# Redesigning a minibinder for a PfkB domain protein

The target is a carbohydrate kinase PfkB domain-containing protein from Micrococcales. Its binding site takes in a valine-rich strand at the N-terminus, neighbouring strands and loops, and a strand near the C-terminus bearing lysine and arginine.

Target sequence: MVVVGDVMLDRDVDGTVERLSPDGPAPVLDVTGTRESPGGAGLAALLCAGSGARATLVAPVAVDEAGHRLTAGLTGRVDLLALPHRGATCTKTRVRSQAQPGS

Starting minibinder, 88 residues: MEYEIIPGGYSAEEFIAAFRVLLNRPDLLPAGVSIEIVNTNPRDEEIRRAIEDFIEELRRDARRRGVNYSLEVEETDDGTLIRHIDIR

Predicted structure:
């Protein structure tokens, strides 16, 4: 199986919103956890490999810190054919807020 | 739920370069192969055109080899567009 396309670093940030500022413009998030994993084409390749298929991923990968974390998450799990990427690694952050317990 | 995306997605030329790698590696594209083209920025018209051109090359190649070609399109929850191609 061959996957080609955009790889990104997915970040899941768990937190709680204690209270929105009554008169402020933005909520306040207390971060309780952060997880990172490959996303985009990287996730597609990992799902294929998890089903028992051999996956080859052809993707540009940046030589920045997020790009190194992407590569680490893929190495040994898929056959990565990395190309140069001009620019920063695309990072998709998902913030999950939880209601206070007992509300 | 809130999203924050750092700009820096692929350009059309980077897609073209990746497609050229595949076209120059026919050992990666045998009969029976499944190909997924993943586009996390589907609103970019230049990227869309590059993908469509590659898909047309795959379709022509399948015809030359006398094998079947199928295409299905999937959109994920986060708006990523995945094109699933089977060449049988």
């Amino acid at each position: 199986m061959v996957v080609v396309g955009d790889v990104m670093l997915d970040r899941d940030v768990d937190g709680t919103v204690e209270r929105l500022s009554p008169d402020g413009p933005a909520p306040v998030l207390d971060v309780t956890g952060t997880r990172e994993s490959p996303g985009g084409a990287g996730l597609a390749a990992l799902l294929c490999a998890g089903s028992g298929a051999r996956a080859t991923l052809v993707a540009p990968v940046a030589v920045d810190e997020a790009g190194h974390r992407l590569t680490a998450g893929l190495t040994g799990r898929v056959d990565l054919l990395a190309l140069p990427h001009r620019g920063a690694t695309c990072t998709k952050t998902r913030v999950r807020s939880q209601a206070q317990p007992g509300s | 739920m809130e999203y924050e995306i750092i700009p820096g997605g692929y350009s059309a030329e980077e897609f073209i370069a990746a497609f050229r790698v595949l076209l120059n590696r026919p050992d990666l594209l045998p009969a029976g192969v499944s190909i997924e083209i993943v586009n996390t920025n589907p609103r970019d018209e230049e990227i869309r055109r590059a993908i469509e051109d590659f898909i047309e090359e795959l379709r022509r190649d399948a015809r030359r080899r006398g094998v079947n070609y199928s295409l299905e399109v999937e959109e994920t929850d986060d708006g990523t567009l995945i094109r699933h191609i089977d060449i049988r």

At the start, the binder's second strand paired with target Val2, Val4 and Asp6, its first helix covered a patch including target Val4, Val58 and Leu83, and its first strand lay against target Lys92 and Arg94.

All structures and outcomes here were computed, and none was tested in the lab. A script chose the substitutions, and each mutant was built on and compared with the baseline, the best design up to that point.

## Ile6→Val + Leu28→His + Ser34→Val

The modelled interaction got weaker. Binder Val6 settled against target Lys92, and His28 against target Leu81, where Leu28 had only grazed the surface. Val34 kept the serine's contact with target Met1 and backbone bond to target Val2. These contacts did not explain the setback, and the starting design remained the baseline.

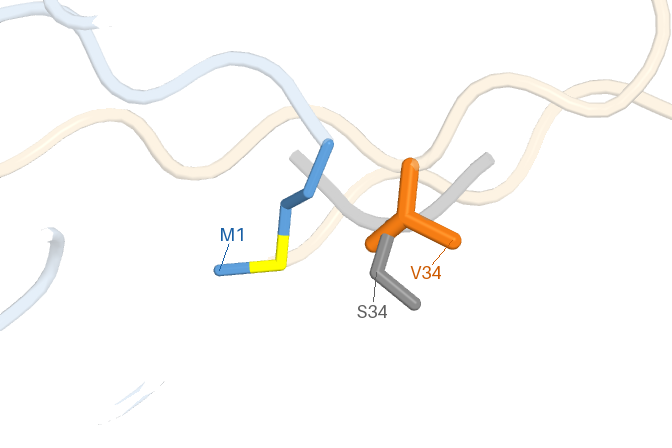
Binder Ser34→Val beside target Met1, with the old side chain gray, the new one orange and the target blue. Each close-up shows one of several predicted models, with close polar atoms joined by dashes; the text goes by what most predictions agree on, which may be fewer bonds.

## Glu2→Gln + Glu14→Leu + Leu28→Gly

This mutant was predicted to be very harmful and was dropped. It could not be placed reliably on the target. Binder Glu2 and Leu28 had been marginal contacts, but Glu14 had hydrogen-bonded to target His85 and the backbone of target Arg86. Leucine's side chain cannot do that, making it a plausible culprit, though a glycine at 28 might also have loosened the binder's loop.

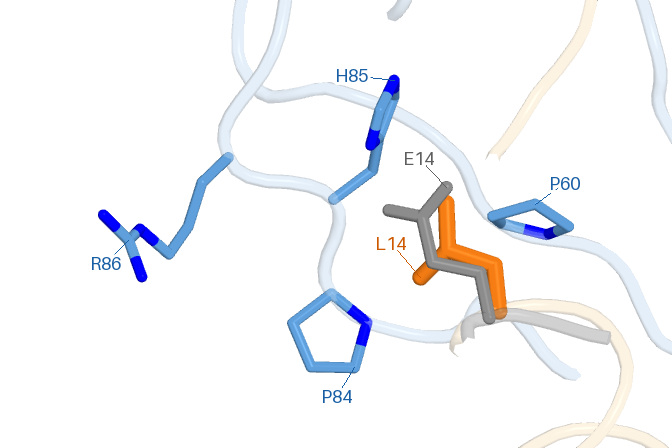
Binder Glu14→Leu near target Pro60, His85 and Arg86.

## Ile6→Ala + Asp78→Pro

The pair was predicted to be harmless but brought no gain, so the baseline stood. Binder Ala6, like the isoleucine, only brushed target Thr91. Pro78 gave up the aspartate's salt bridge to target Lys92, suggesting that this bridge was dispensable.

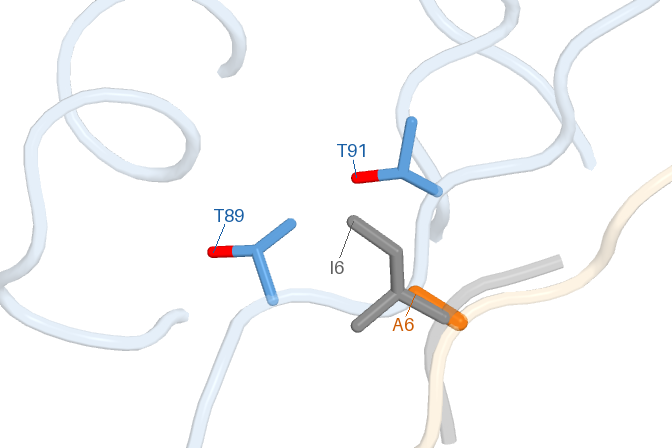
Binder Ile6→Ala near target Thr89 and Thr91.

## Pro7→Glu + Glu14→Asp

Here the modelled interaction got stronger, and the mutant became the baseline. Binder Pro7 had made no lasting contact, whereas Glu7 formed a backbone hydrogen bond with target Thr91. Proline lacks the amide hydrogen used in strand pairing, so replacing it may have helped the strands zip together. The shorter Asp14 lost the bond to target Arg86 but kept the one to target His85. Neither substitution was tested alone.

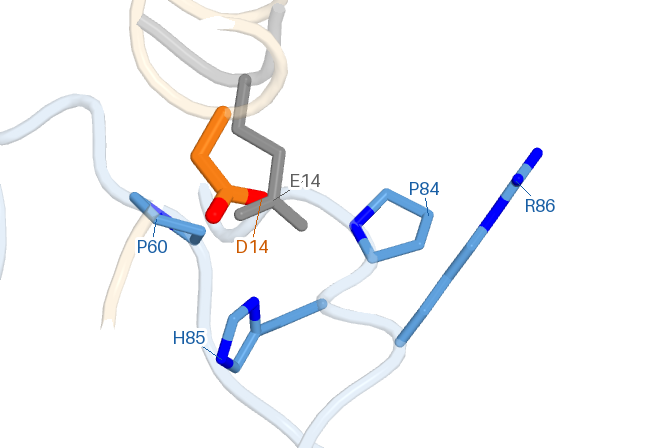
Binder Glu14→Asp near target Pro60, His85 and Arg86.

## Tyr3→Met + Glu7→Asp + Thr40→Arg

Predicted binding weakened, and these substitutions were discarded. Binder positions 3 and 7 kept their backbone bonds to target Val95 and Thr91. Arg40 lost the threonine's side-chain hydrogen bond to target Asp6 and brought a positive charge close to target Lys92, where repulsion may have contributed.

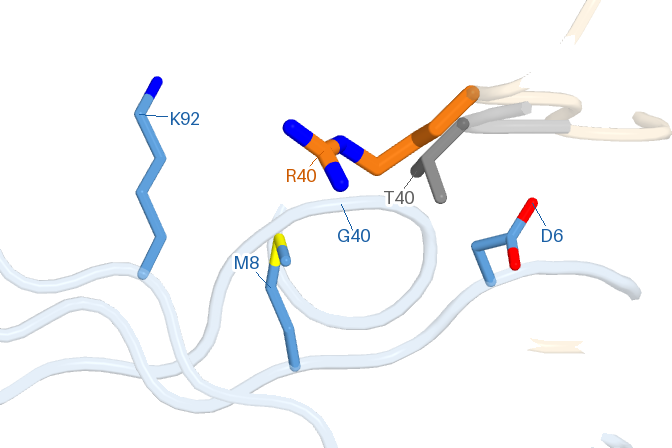
Binder Thr40→Arg among target Asp6, Met8, Gly40 and Lys92.

## Ile5→Val + Ser34→Arg + Glu36→Ile

The modelled interaction was essentially unchanged, as was the baseline. Binder Val5 still paired with target Thr93, Arg34 with target Val2, and Ile36 with target Val2 and Val4. These bonds run between backbones, which probably explains how such different side chains could be accommodated.

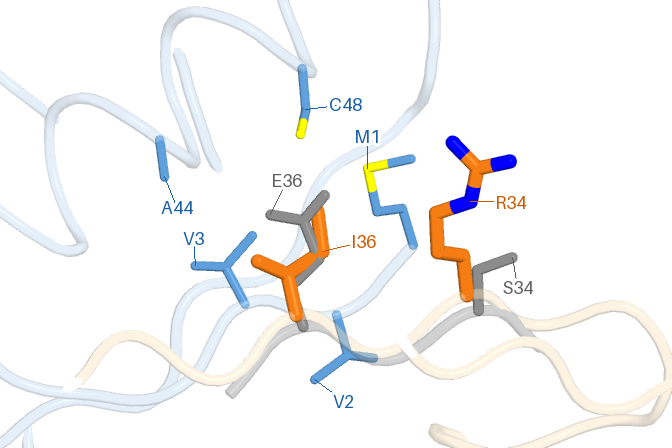
Binder Glu36→Ile and Ser34→Arg near target Met1, Val2 and Val3.

## Phe15→Tyr + Leu22→Phe

These helix substitutions were predicted to be harmful and were not kept. Binder Tyr15 added a hydrogen bond to target Asp6, and Phe22 touched the same target valines as the leucine: Val2, Val4 and Val58. The ring may have fitted that patch poorly, or the new hydroxyl may not have repaid the cost of shedding water.

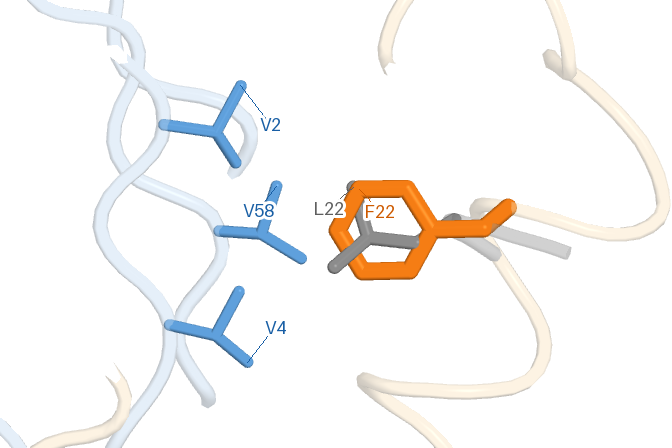
Binder Leu22→Phe against target Val2, Val4 and Val58.

## Asp14→Met + Thr40→Tyr

The result was a weaker modelled interaction, and the baseline held. Binder Met14 rested on target Pro60 and His85 without hydrogen-bonding to the histidine. Tyr40 lost the side-chain bond to target Asp6, and nearby binder Ile37 and Val38 lost some packing. As with Leu14, a nonpolar residue seemed a poor partner for His85, although the tyrosine could share the blame.

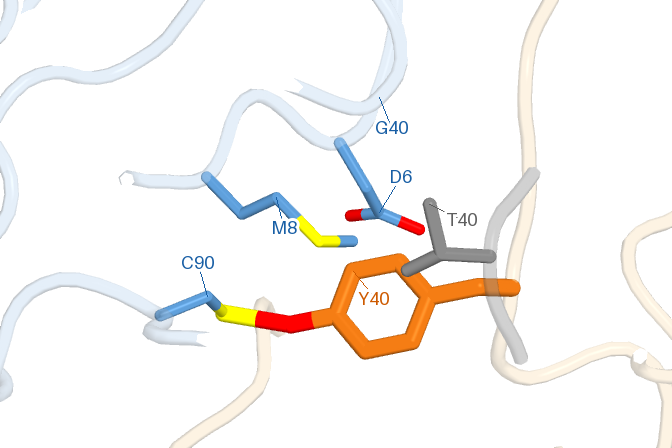
Binder Thr40→Tyr near target Asp6, Met8, Gly40 and Cys90.

## Met1→Tyr + Glu7→Asn + Ala18→Tyr

This combination also weakened predicted binding and was set aside. Binder positions 1 and 7 kept their backbone pairing. Where Ala18 had scarcely reached the target, Tyr18 pressed on target Val4, Gly5, Pro60 and Leu83. Meanwhile binder Asp14 lost target Pro60 and His85, and Leu22 lost target Val2, as though the large ring had wedged the helix out of place.

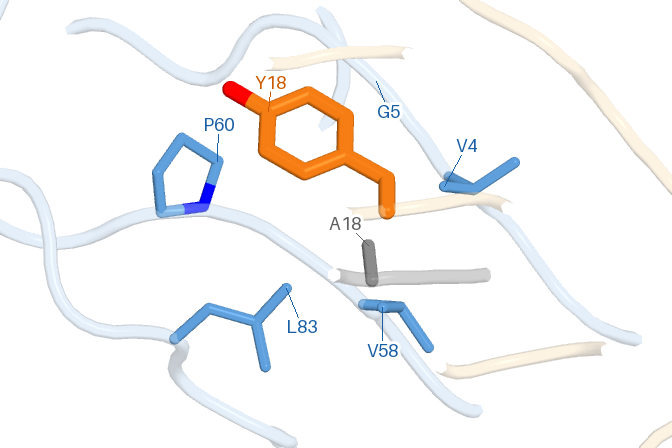
Binder Ala18→Tyr among target Val4, Gly5, Val58, Pro60 and Leu83.

## Leu28→Met + Val33→Trp + Ile37→Tyr

The modelled interaction became much weaker, so the mutant was dropped. Binder Met28 reached target Leu81, but Trp33 found no stable contact and Tyr37 largely lost the isoleucine's hold on target Val4. The backbone bond between binder Val38 and target Asp6 also disappeared. The bulky aromatics may have disturbed the second strand's pairing.

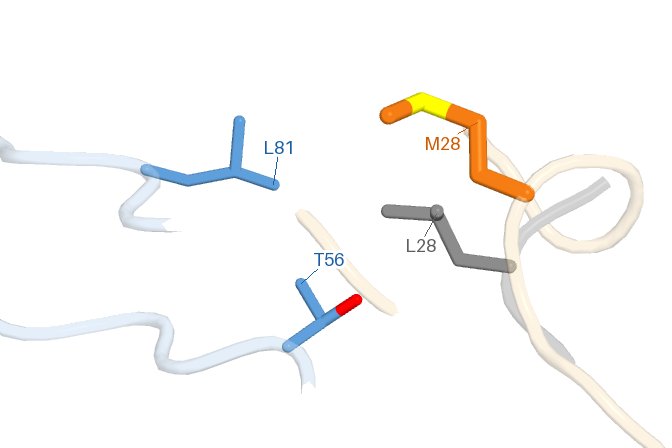
Binder Leu28→Met near target Thr56 and Leu81.

## Ile5→Glu + Leu28→Pro

Together these were predicted to be harmful, leaving the baseline in place. Binder Glu5 still paired with target Thr93, while Pro28 lost the leucine's faint contacts. Binder Leu22 came away from target Val58, and Ile37 from target Val4. Either a reshaped loop or glutamate's lower preference for strands could have unsettled that packing.

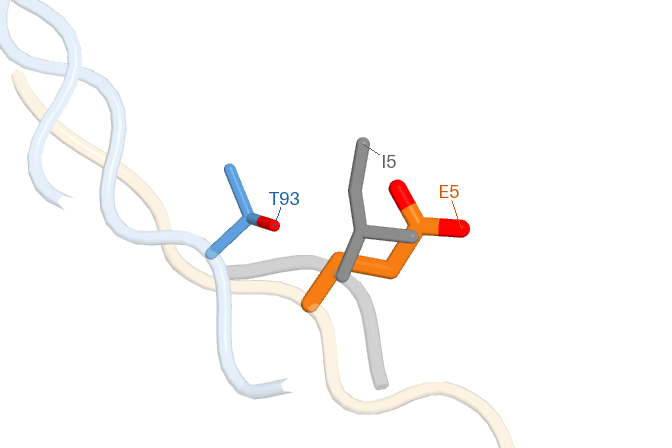
Binder Ile5→Glu beside target Thr93.

## Glu4→Ser + Ile37→Phe + Asp78→Ala

Predicted binding fell, and nothing was carried forward. Binder Glu4 and Asp78 had both formed salt bridges with target Lys92, which serine and alanine could not replace. Phe37 still touched target Val4, but binder Leu22 lost its hold on the valine patch, perhaps displaced by the ring. Lost charge pairing and poorer packing could both have mattered.

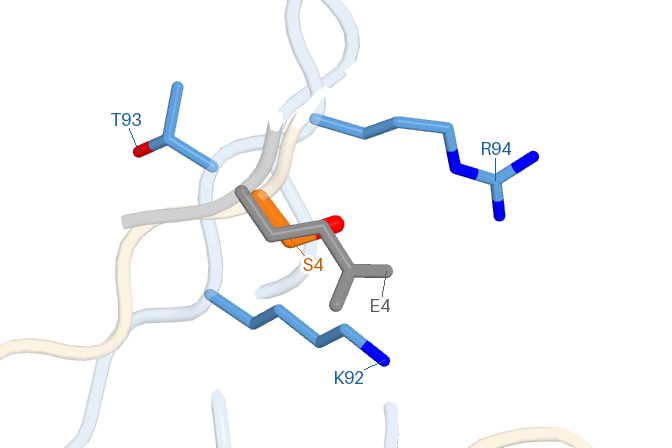
Binder Glu4→Ser near target Lys92, Thr93 and Arg94.

## Met1→Gly + Val33→Glu + Glu36→Ile

The trio was predicted to be helpful and became the new baseline. Binder Gly1 kept the backbone bond to target Ser97. Val33 had only skimmed target Val2, whereas Glu33 hydrogen-bonded to the backbone of target Met1. Ile36 put a nonpolar, strand-friendly side chain on target Met1 and Val3. It had already appeared in a neutral mutant, so the new bond at 33 is an appealing but unproven explanation.

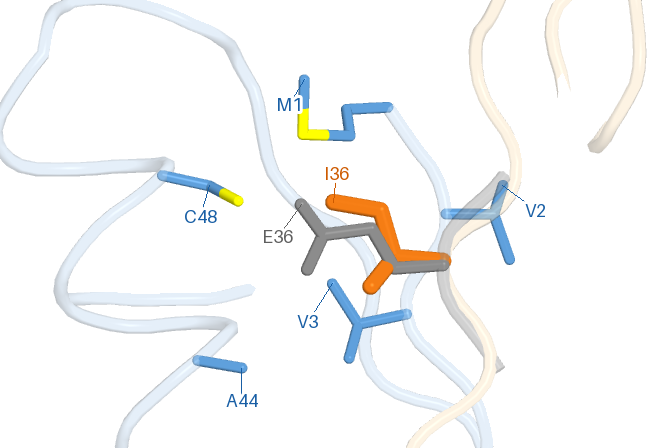
Binder Glu36→Ile near target Met1, Val2, Val3 and Ala44.

## Ile5→Thr + Tyr10→Lys + Val38→Trp

The modelled interaction stayed about level, and the baseline was retained. Binder Thr5 preserved the pairing with target Thr93. Lys10 lost the tyrosine's hydrogen bonds and its packing on target Val7, Pro60 and His85. Trp38 kept its backbone bonds and extended to target Ala44, so gains and losses may have cancelled.

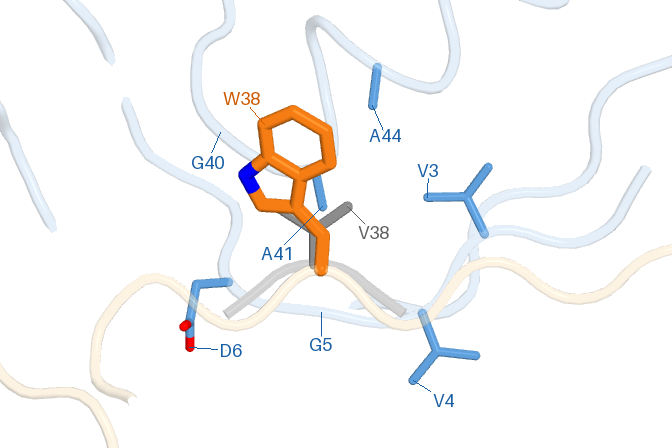
Binder Val38→Trp near target Val4, Asp6, Gly40, Ala41 and Ala44.

## Ile5→Thr + Thr40→His

These substitutions were predicted to be harmless, with no improvement to keep. Binder Thr5 again paired with target Thr93. His40 lost the side-chain bond to target Asp6, but kept the backbone bond and added contact with target Gly40. That side-chain bond was apparently not essential, so its loss alone is unlikely to explain the Arg40 and Tyr40 mutants.

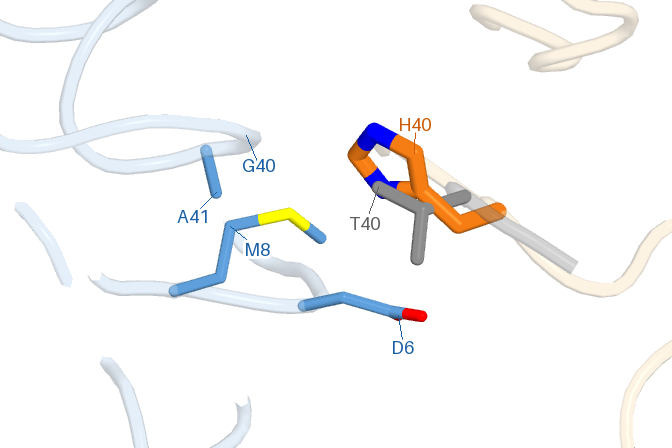
Binder Thr40→His near target Asp6, Met8, Gly40 and Ala41.

## Ile6→Val + Leu22→Ile + Ser34→Arg

The modelled interaction strengthened, making this mutant the baseline. Binder Val6 and Arg34 kept their predecessors' contacts. Leu22 had been touching target Val2 and Val4, while Ile22 also reached target Val58, as did binder Val21. A better fit to the valine patch is a reasonable inference, though the isoleucine was never tested alone.

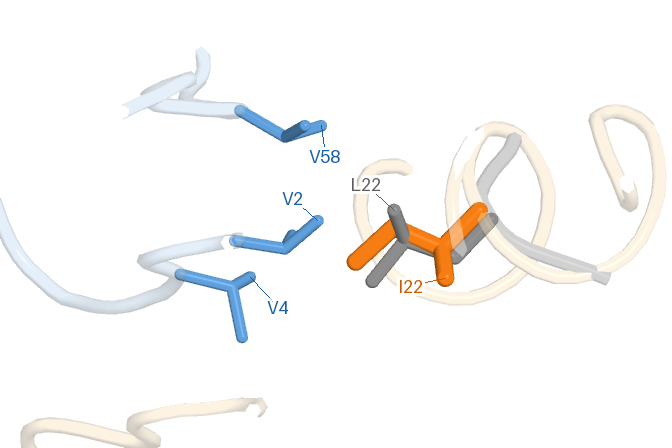
Binder Leu22→Ile against target Val2, Val4 and Val58.

## Glu4→Leu + Phe19→Gln + Ile22→Tyr

The set was predicted to be harmful and was not adopted. Binder Leu4 lay against target Lys92 and Arg94 but could not form the glutamate's salt bridges. Gln19 largely lost the phenylalanine's contact with target Val4, and Tyr22 retained only target Val2. Each put more poorly matched chemistry against the target, so any could have contributed.

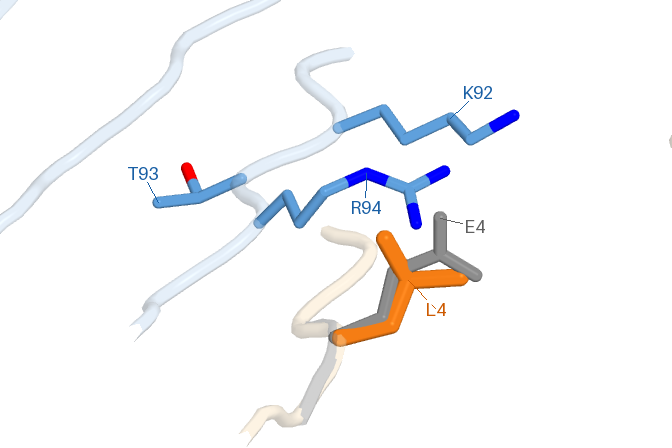
Binder Glu4→Leu near target Lys92, Thr93 and Arg94.

## The best design

The best design carried Met1→Gly + Ile6→Val + Pro7→Glu + Glu14→Asp + Leu22→Ile + Val33→Glu + Ser34→Arg + Glu36→Ile. It was predicted to bind far better than the start, with a confidently modelled interface.

Its sequence: GEYEIVEGGYSAEDFIAAFRVILNRPDLLPAGERIIIVNTNPRDEEIRRAIEDFIEELRRDARRRGVNYSLEVEETDDGTLIRHIDIR

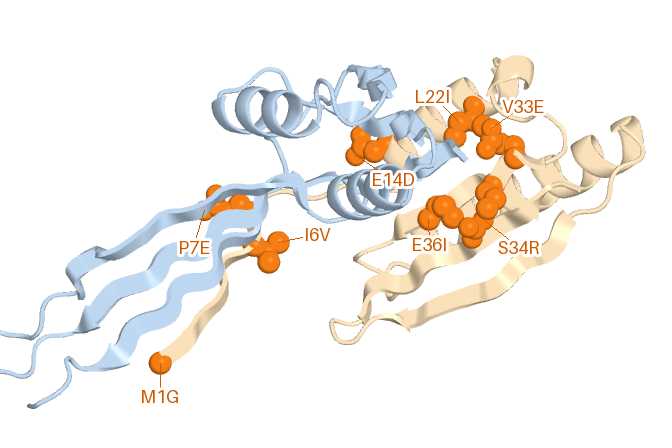
The whole complex, with the target pale blue, the binder pale orange and side chains that differ from the start as orange spheres.

## What this target wants

The predictions favor a binder that pairs with two target strands. Binder positions 1, 3, 5 and 7 bonded to the backbone of target Ser97, Val95, Thr93 and Thr91, while 34, 36 and 38 bonded to target Val2, Val4 and Asp6. Branched, strand-friendly residues suited 5 and 36, and glutamate did better than proline at 7.

The target's valine patch appears to want closely fitting hydrophobic residues: binder Phe19, Val21, Ile22 and Ile37. Around it, the predictions favor polar partners, with binder Glu2 and Glu4 facing the target's Lys92 and Arg94 region, Asp14 bonding to target His85, and Glu33 to the target's N-terminal backbone. Binder Tyr10, Phe15 and a threonine or histidine at 40 covered the area around target Asp6.

The substitutions to avoid, judging by the predictions, are aromatics at binder positions 18, 22, 33 and 37, nonpolar residues at 14, loss of the acid at 4, and arginine or tyrosine at 40. Every mutant that replaced binder Leu28 also fared worse, despite its slight contact with the target. Because substitutions always came in groups, these preferences remain inferences.